# Antibody Fv mutants against Archaeoglobus fulgidus AF_0905

The target is the UPF0292 protein AF_0905 from Archaeoglobus fulgidus.

Target sequence: MEDYKPFFEAIDELKEKSENGWVVVVEGKKDVRSLRAIGVSGEIVVFTGYASTADTLKDRKVIILTDSDAKGMEIEKGLVEALKTYGKIPDVEIKRKIFSNVRKEISKVEEISAFYEKISGIEL

Starting Fv, numbered sequentially along each chain: VH: EVQLVQSGAEVKKPGSSVKVSCKASGGTFSDYAISWVRQAPGQGLEWMGRIIPIFGTANYAQKFQGRVTITADESTSTAYMELSSLRSEDTAVYYCARESYYRSSGYYFDYWGQGTLVTVSS VL: NFMLTQPHSVSESPGKTVTISCTRSSGSIASNYVQWYQQRPGSAPTTVIYEDNQRPSGVPDRFSGSIDSSSNSASLTISGLKTEDEADYYCQSYDSSTYHWVFGGGTKLTVL

This is the structural model for those sequences.
């Protein structure tokens, strides 16, 4: 529990921002299901391409929550650059906080719900 | 509806260069990465490199580093692959392929161009 | 980069089941999704499996994919073999350390 305190705090921050109108961008439908299972209640958008996703989100507050692997970082970078053309700075720090202490155990957003259940003892 | 149309077959001499085009239609070009894959006669598929057009930069397989240049022109929805210092071993069919993130498609090469035969002979 | 090793060829009779293996040389096969492509002579490849075990629309359910972490391999299984399944098959995965795509060497499936 104590070794995972930053992970739980990052999840709470994600849930709070989601409840307050921030849109979470993920890579796929399994990621949406994982985040719903841990209580993310706001809007979640699946990445469909850099320009199309940025255009959809140009008037929104955005959290980028792609996988913590090479491909997920590549998508994040590209989406950050695309959103800059609309003067938007998305939150990329919640992803860092979620994965920073658990990268040896998980790297994909779809893994979050099962990992949360494992380390908290709460059946989801 | 998504279509990748490549330029026609080419015959080249050793030491020269070839530039193959791949025009995308039926989608938003800047949403996707474009990979280039070659296949020598009777041989397997070999990944050469890719470009993400919104970055404007490419990365290349180590084997082709220094000889391949991949570019994109967003205004024409066209990717290009240029291979220099051609040798007879570069005789192959060259494919472009789209890496799709479109909705329920997942992450893979979802559409392929028809292929471009490049023959290198003296 | 790691390598993906496939058998050079496999053959089987119509109606039977064939399995094509794809073994990763270093690092875990489970680190990144595995795709499978079918290529008929003279044609561009088409996808039959993505994300380890998912089928694109239009691919019959007799095509299935699986991962075996203990042997560090992926497998493509084709049941109820038909003569039109005769083709070359390639596995593919992503190398996260280099940001490169890696193809297996390919397997020629003969349906006799």
């Amino acid at each position: 529990m104590e070794d995972y305190k930053p992970f739980f705090e990052a999840i709470d921050e994600l849930k709070e921002k989601s409840e307050n109108g921030w849109v979470v961008v993920v890579e796929g439908k399994k990621d949406v299901r994982s985040l719903r299972a841990i209580g993310v209640s706001g809007e979640i958008v699946v990445f469909t391409g850099y320009a199309s996703t940025a255009d959809t989100l140009k008037d929104r507050k955005v959290i980028i929550l792609t996988d913590s692997d090479a491909k997920g970082m590549e998508i994040e970078k590209g989406l950050v650059e695309a959103l800059k053309t609309y003067g938007k700075i998305p939150d990329v720090e919640i992803k860092r906080k979620i994965f920073s202490n658990v990268r040896k155990e998980i790297s994909k957003v779809e893994e979050i719900s099962a990992f949360y259940e494992k380390i908290s003892g709460i059946e989801l | 509806e998504v279509q990748l149309v490549q330029s026609g077959a080419e015959v080249k001499k050793p030491g020269s260069s070839v530039k193959v085009s791949c025009k995308a239609s039926g989608g938003t070009f800047s949403d996707y990465a474009i990979s280039w894959v070659r296949q020598a006669p009777g041989q397997g598929l070999e990944w050469m490199g890719r470009i993400i057009p919104i970055f404007g930069t490419a990365n290349y397989a180590q084997k082709f580093q220094g000889r391949v240049t991949i570019t994109a022109d967003e205004s024409t929805s066209t990717a290009y692959m240029e291979l220099s210092s051609l040798r007879s071993e570069d005789t192959a069919v060259y494919y472009c392929a789209r890496e799709s993130y479109y909705r329920s498609s997942g992450y893979y090469f979802d559409y392929w161009g028809q292929g471009t035969l490049v023959t290198v002979s003296s | 980069n790691f390598m993906l090793t496939q058998p050079h060829s496999v053959s089987e009779s119509p109606g039977k089941t064939v399995t094509i293996s794809c073994t990763r040389s270093s690092g875990s096969i489970a680190s990144n999704y595995v795709q499978w492509y079918q290529q008929r002579p003279g044609s561009a490849p088409t996808t039959v499996i993505y994300e380890d075990n998912q089928r694109p629309s239009g691919v019959p359910d007799r095509f299935s994919g699986s991962i075996d972490s203990s042997s560090n391999s992926a497998s493509l299984t084709i049941s109820g073999l038909k003569t039109e399944d005769e083709a070359d098959y390639y596995c593919q995965s992503y190398d996260s350390s280099t940001y490169h795509w890696v193809f297996g060497g390919g397997t020629k499936l003969t349906v006799l």

All structures described here, and all gains, losses and unchanged outcomes, are computed rather than measured.

## Heavy-chain CDR-H2 and CDR-H3

The heavy-chain T57D+S104D mutant is expected to be a stronger binder than the starting design. It adds a carboxylate to both CDR-H2 and CDR-H3. Neither design can be placed reliably on the target, so the gain cannot be traced to a contact or to either mutation alone. This mutant becomes the parent, the design on which further mutations are made.

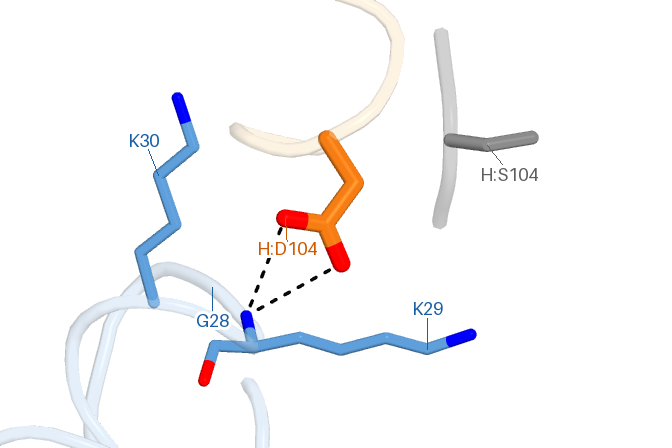
Heavy-chain S104D near target Gly28, Lys29 and Lys30, with the old binder laid onto the new pose, the old side chain gray, the new one orange and target residues blue. Only one of the repeated predictions is pictured each time, with dashes for its possible hydrogen bonds; some don't hold up in repeat predictions, and the text doesn't count them.

Heavy-chain D104E leaves predicted binding about the same. The pose remains uncertain, but this CDR-H3 position appears to tolerate an acid one methylene longer. The parent keeps Asp104.

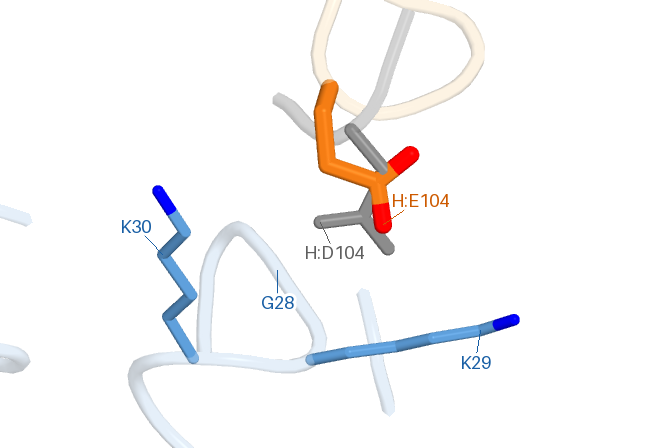
Heavy-chain D104E near target Gly28, Lys29 and Lys30.

With heavy-chain I54L in CDR-H2, the Fv is expected to be a weaker binder, though with some doubt. Leucine preserves hydrophobicity but moves the branch point, so shape may matter here, although no dependable pose shows how. Ile54 stays.

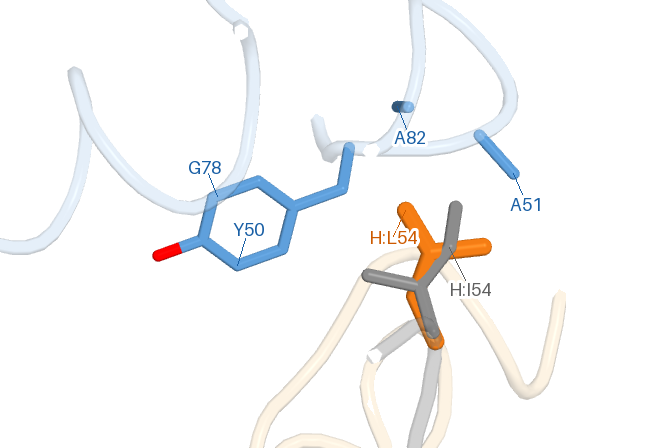
Heavy-chain I54L with target Tyr50, Ala51, Gly78 and Ala82.

Heavy-chain R103D probably gives a weaker binder, according to the prediction. It reverses a charge in CDR-H3, but the docking is too uncertain to identify a lost interaction, and the mutation is dropped.

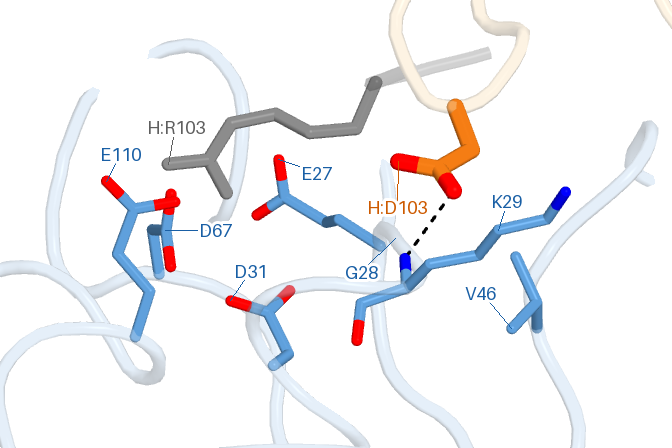
Heavy-chain R103D with target residues including Glu27, Lys29, Asp31 and Asp67.

## Light-chain CDR-L1

Light-chain S31D is expected to make a stronger binder. The complex now adopts a well-defined pose, yet the new aspartate has no persistent contact with the target, so direct contacts do not explain the gain. The mutation is carried forward.

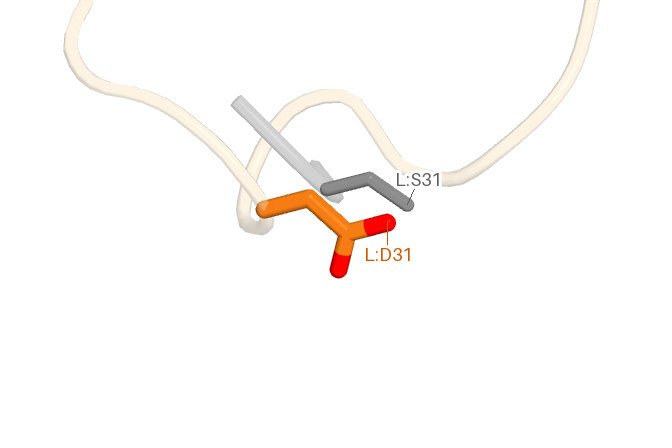
Light-chain S31D, with no target residue near enough to draw.

## CDR-H3 and its surroundings

Heavy-chain S105R + light-chain Q35K is expected to bind about as well as the parent. Heavy-chain Ser105 has no steady partner, whereas arginine forms salt bridges with target Glu27, Asp31, Asp67 and Glu110. Light-chain position 35 engages the target in neither form. Elsewhere, heavy-chain Asp31 loses its backbone hydrogen bond with target Tyr50, and CDR-H2 loses packing against target Glu74 and Gly78. These losses may offset the new salt bridges. The parent is unchanged.

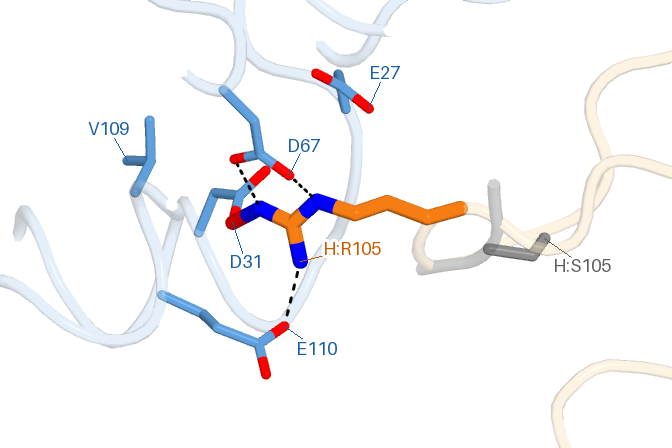
Heavy-chain S105R with target Glu27, Asp31, Asp67, Val109 and Glu110.

A far weaker binder is expected from heavy-chain D104P + light-chain Q35K. In the parent, heavy-chain Asp104 rests against target Lys29 and hydrogen-bonds to the backbone of Lys29 and Lys30; the mutant has no reliable pose. Proline lacks the carboxylate for those bonds and restricts the loop backbone, a plausible cause, though the two mutations are not separated. Both are discarded.

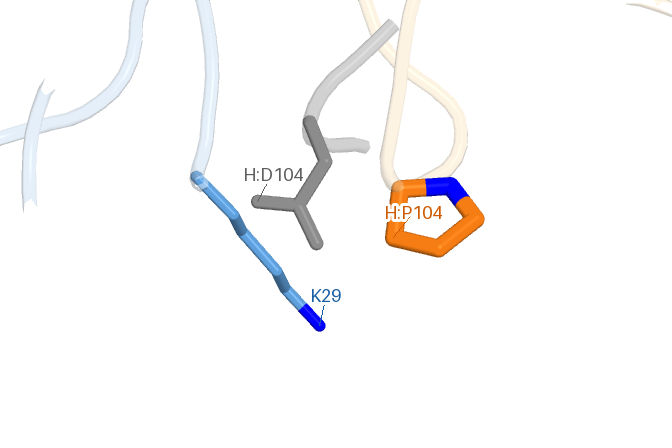
Heavy-chain D104P beside target Lys29, with the old binder laid onto the new pose.

The heavy-chain G27Y+S105R+Y107W mutant is expected to be a stronger binder. Arg105 again replaces an unengaged serine and pairs with target Glu27, Asp31, Asp67 and Glu110, while its backbone hydrogen-bonds to target Lys71. Heavy-chain Tyr107 lies against target Lys71 alone, whereas the larger tryptophan also covers Ala70 and Glu74. Position 27 in CDR-H1 has no lasting contact before or after.

Heavy-chain Asp57 also gains a salt bridge to target Lys77, while heavy-chain Glu99 loses one to target Lys71 and heavy-chain Asp104 loses its bond to the target Lys29 backbone. All three mutations pass into the parent, with their separate contributions unresolved by this comparison.

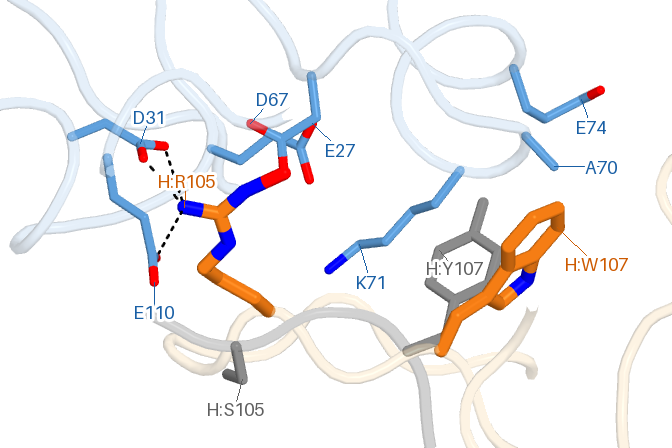
Heavy-chain S105R+Y107W with target Glu27, Asp31, Asp67, Ala70, Lys71, Glu74 and Glu110.

The reversion, heavy-chain R105S, is expected to be a weaker binder. Short, neutral serine gives up the salt bridges to the target's acidic cluster, and heavy-chain Tyr101 loses contacts with target Phe47 and Tyr50. This single mutation isolates a contribution from Arg105 in this parent, most likely through charge complementarity. Arginine is retained.

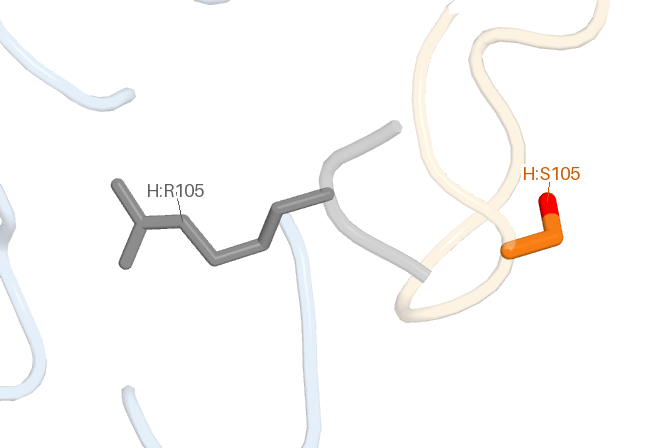
Heavy-chain R105S, with the old binder laid onto the new pose and no target residue close enough to show.

On this parent, heavy-chain R103D makes little difference to expected binding. Arg103 has no stable target contact, and aspartate only grazes target Glu27, Gly28, Lys29, Val46 and Lys71. The pose shifts, and heavy-chain Tyr101 trades contacts with target Tyr50 and Ile75 for hydrogen bonds to the backbone of Phe47 and Thr48. The exchange appears roughly even, and the mutation is not adopted.

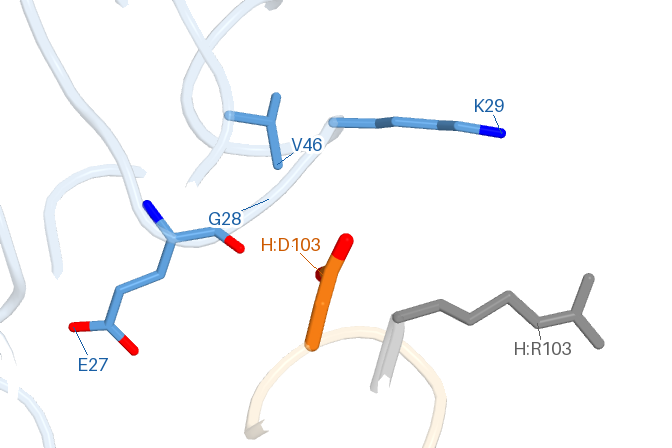
Heavy-chain R103D near target Glu27, Gly28, Lys29 and Val46, with the old binder laid onto the new pose.

Heavy-chain D104K is expected to yield a far weaker binder. Asp104 has no steady contact in this parent, yet the lysine mutant no longer docks convincingly, so a lost bond does not explain the result. Since glutamate is tolerated in an earlier parent, one inference is that positive charge is unwelcome here, perhaps because target Lys29 and Lys30 lie nearby. The parent keeps Asp104.

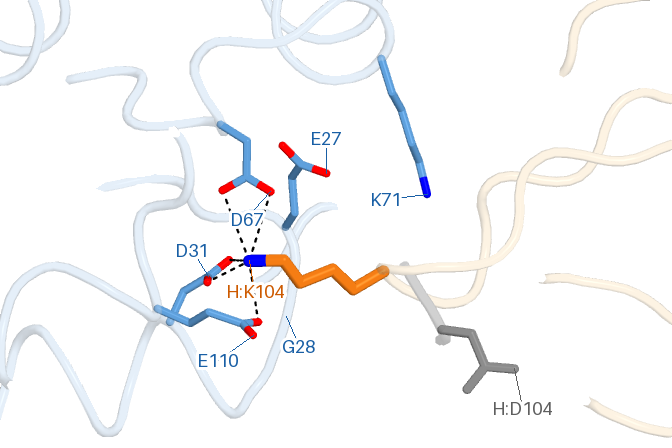
Heavy-chain D104K with target Glu27, Gly28, Asp31, Asp67, Lys71 and Glu110.

A binder of similar strength is expected from heavy-chain R105K. Lysine preserves the salt bridges to target Asp31, Asp67 and Glu110 and still touches Glu27, though without a salt bridge. Together with the serine reversion, this suggests that a long, positive side chain matters more than the guanidinium group itself. Arg105 remains in the parent.

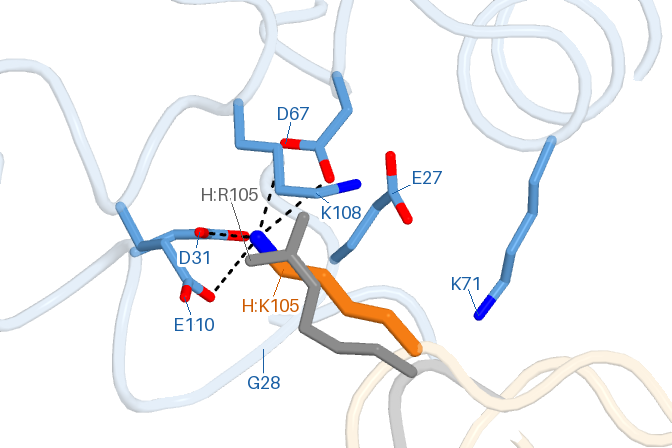
Heavy-chain R105K with target residues including Glu27, Asp31, Asp67 and Glu110.

## CDR-H2 and light-chain positions

Heavy-chain F55Y+N59Y+R103S is expected to be a stronger binder. Tyr55 keeps the phenylalanine's packing against target Gly78 and Glu81 and extends it to Lys77. A flat ring plausibly suits this helix face, where glycine leaves room for a close approach. The other two mutations replace residues without steady contacts: Tyr59 brushes target Lys77, and Ser103 in CDR-H3 lightly touches target Glu27, Gly28 and Val46. The gain belongs to the set, which is carried forward.

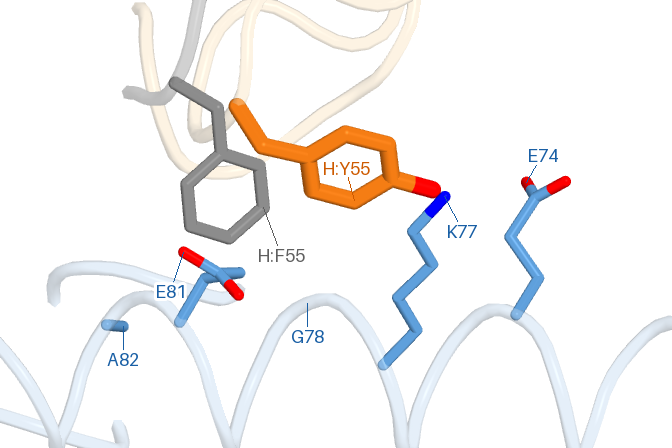
Heavy-chain F55Y with target Glu74, Lys77, Gly78, Glu81 and Ala82.

Predicted binding is essentially unchanged by heavy-chain D57E + light-chain Q35K. Either acid at heavy-chain position 57 forms a salt bridge with target Lys77, whose flexibility may accommodate the difference in length. The light-chain lysine again finds no steady partner on the target. Neither mutation is kept.

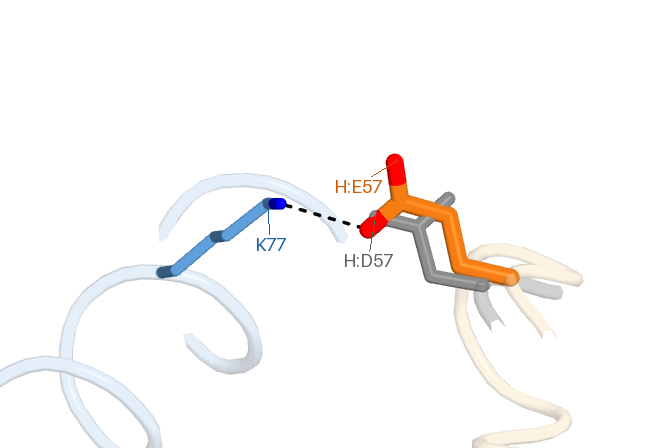
Heavy-chain D57E beside target Lys77.

Light-chain H100G, in CDR-L3, is expected to bind much like the parent. Neither histidine nor glycine contacts the target persistently, consistent with a dispensable side chain, although some heavy-chain contacts rearrange. The parent retains His100.

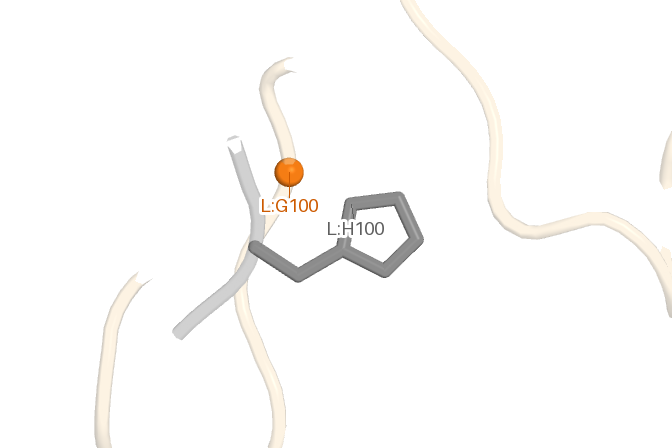
Light-chain H100G, with no target residue within drawing range.

## Heavy-chain CDR-H1 and CDR-H3

Heavy-chain A33H+G106D + light-chain Q35K is expected to be a far stronger binder. Where heavy-chain Ala33 has no steady contact, histidine both packs against and hydrogen-bonds to target Tyr50, as a polar aromatic ring can. Heavy-chain Asp106, like the glycine before it, only skims target Lys71, and light-chain Lys35 makes no lasting target contact.

Nearby, heavy-chain Trp107 gains packing against target Phe47 and Tyr50, light-chain Tyr99 reaches target Ala70, and heavy-chain Glu99 no longer sits close to the like charge of target Glu74. Tighter aromatic packing and reduced repulsion may explain the gain, but no single mutation can be credited. All three enter the parent.

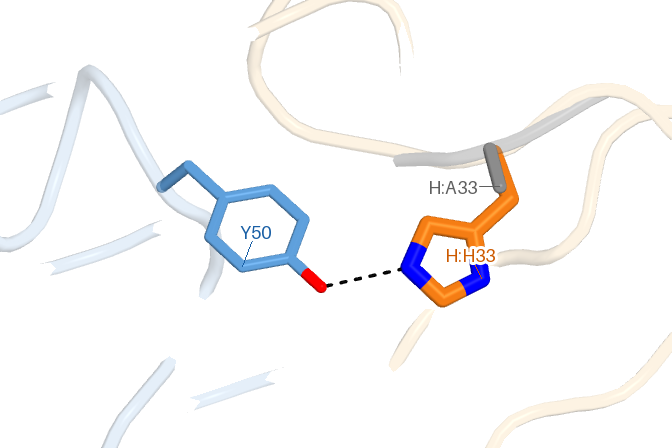
Heavy-chain A33H beside target Tyr50.

With heavy-chain T28Y+W107D, the Fv is expected to be a far weaker binder. Heavy-chain Thr28 scarcely meets target Ala51, whereas tyrosine lies against Ser52. Heavy-chain Asp107 forms a salt bridge to target Lys71 but gives up tryptophan's packing against Phe47, Tyr50 and Lys71. The pose shifts, heavy-chain Asp31 and Ile52 lose contacts with target Tyr50, and heavy-chain Arg50 approaches the like charge of target Lys71. The salt bridge seems a poor replacement for broad aromatic contact, although T28Y may share responsibility. Both mutations are rejected.

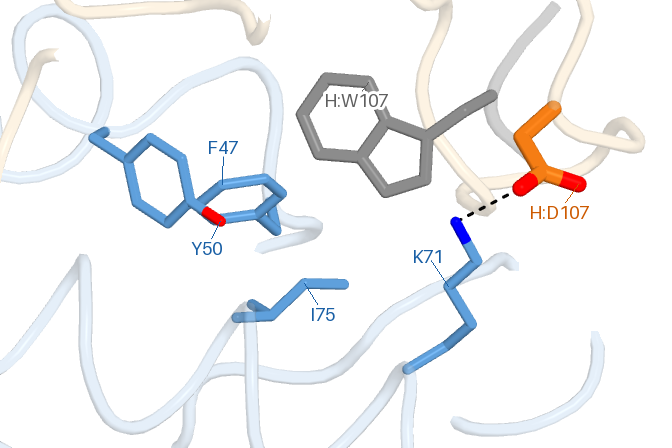
Heavy-chain W107D with target Phe47, Tyr50, Lys71 and Ile75.

## The whole interface

The best design carries heavy-chain G27Y+A33H+F55Y+T57D+N59Y+R103S+S104D+S105R+G106D+Y107W and light-chain S31D+Q35K. It is expected to be a far stronger binder than the starting Fv, and its interface is modelled with confidence.

Final Fv: VH: EVQLVQSGAEVKKPGSSVKVSCKASGYTFSDYHISWVRQAPGQGLEWMGRIIPIYGDAYYAQKFQGRVTITADESTSTAYMELSSLRSEDTAVYYCARESYYSDRDWYFDYWGQGTLVTVSS VL: NFMLTQPHSVSESPGKTVTISCTRSSGSIADNYVKWYQQRPGSAPTTVIYEDNQRPSGVPDRFSGSIDSSSNSASLTISGLKTEDEADYYCQSYDSSTYHWVFGGGTKLTVL

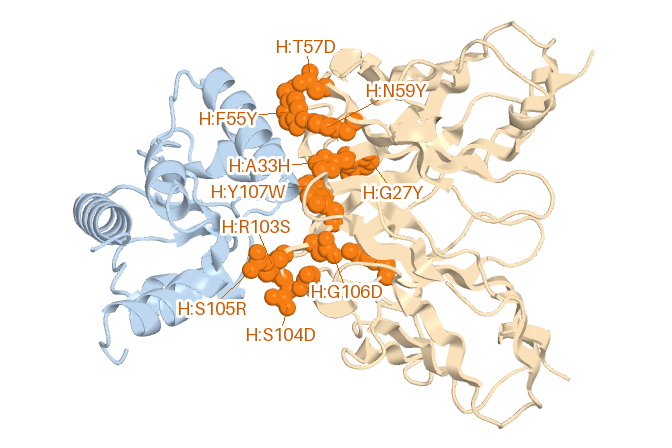
The final complex, with the target pale blue, the binder pale orange and side chains that differ from the start as orange spheres.

The predictions favor aromatic and hydrophobic side chains around target Phe47, Tyr50 and Lys71, supplied by heavy-chain His33, Ile52, Ile54, Tyr101 and Trp107 and light-chain Tyr99. Beside them, heavy-chain Asp31 hydrogen-bonds to the target backbone from Tyr50 to Ser52, and heavy-chain Tyr55 covers the target helix at Gly78.

They also favor locally matched charges: arginine or lysine at heavy-chain 105 for target Glu27, Asp31, Asp67 and Glu110, and either acid at heavy-chain 57 for target Lys77. Heavy-chain Arg50 pairs with target Glu74. Heavy-chain 104 suits an acid, despite its neighbor's preference for positive charge.

The heavy-chain changes to avoid, on these predictions, are lysine at 104, serine at 105 and probably leucine at 54. Proline at 104 and aspartate at 107 also look unfavorable, though each is tested only alongside another mutation.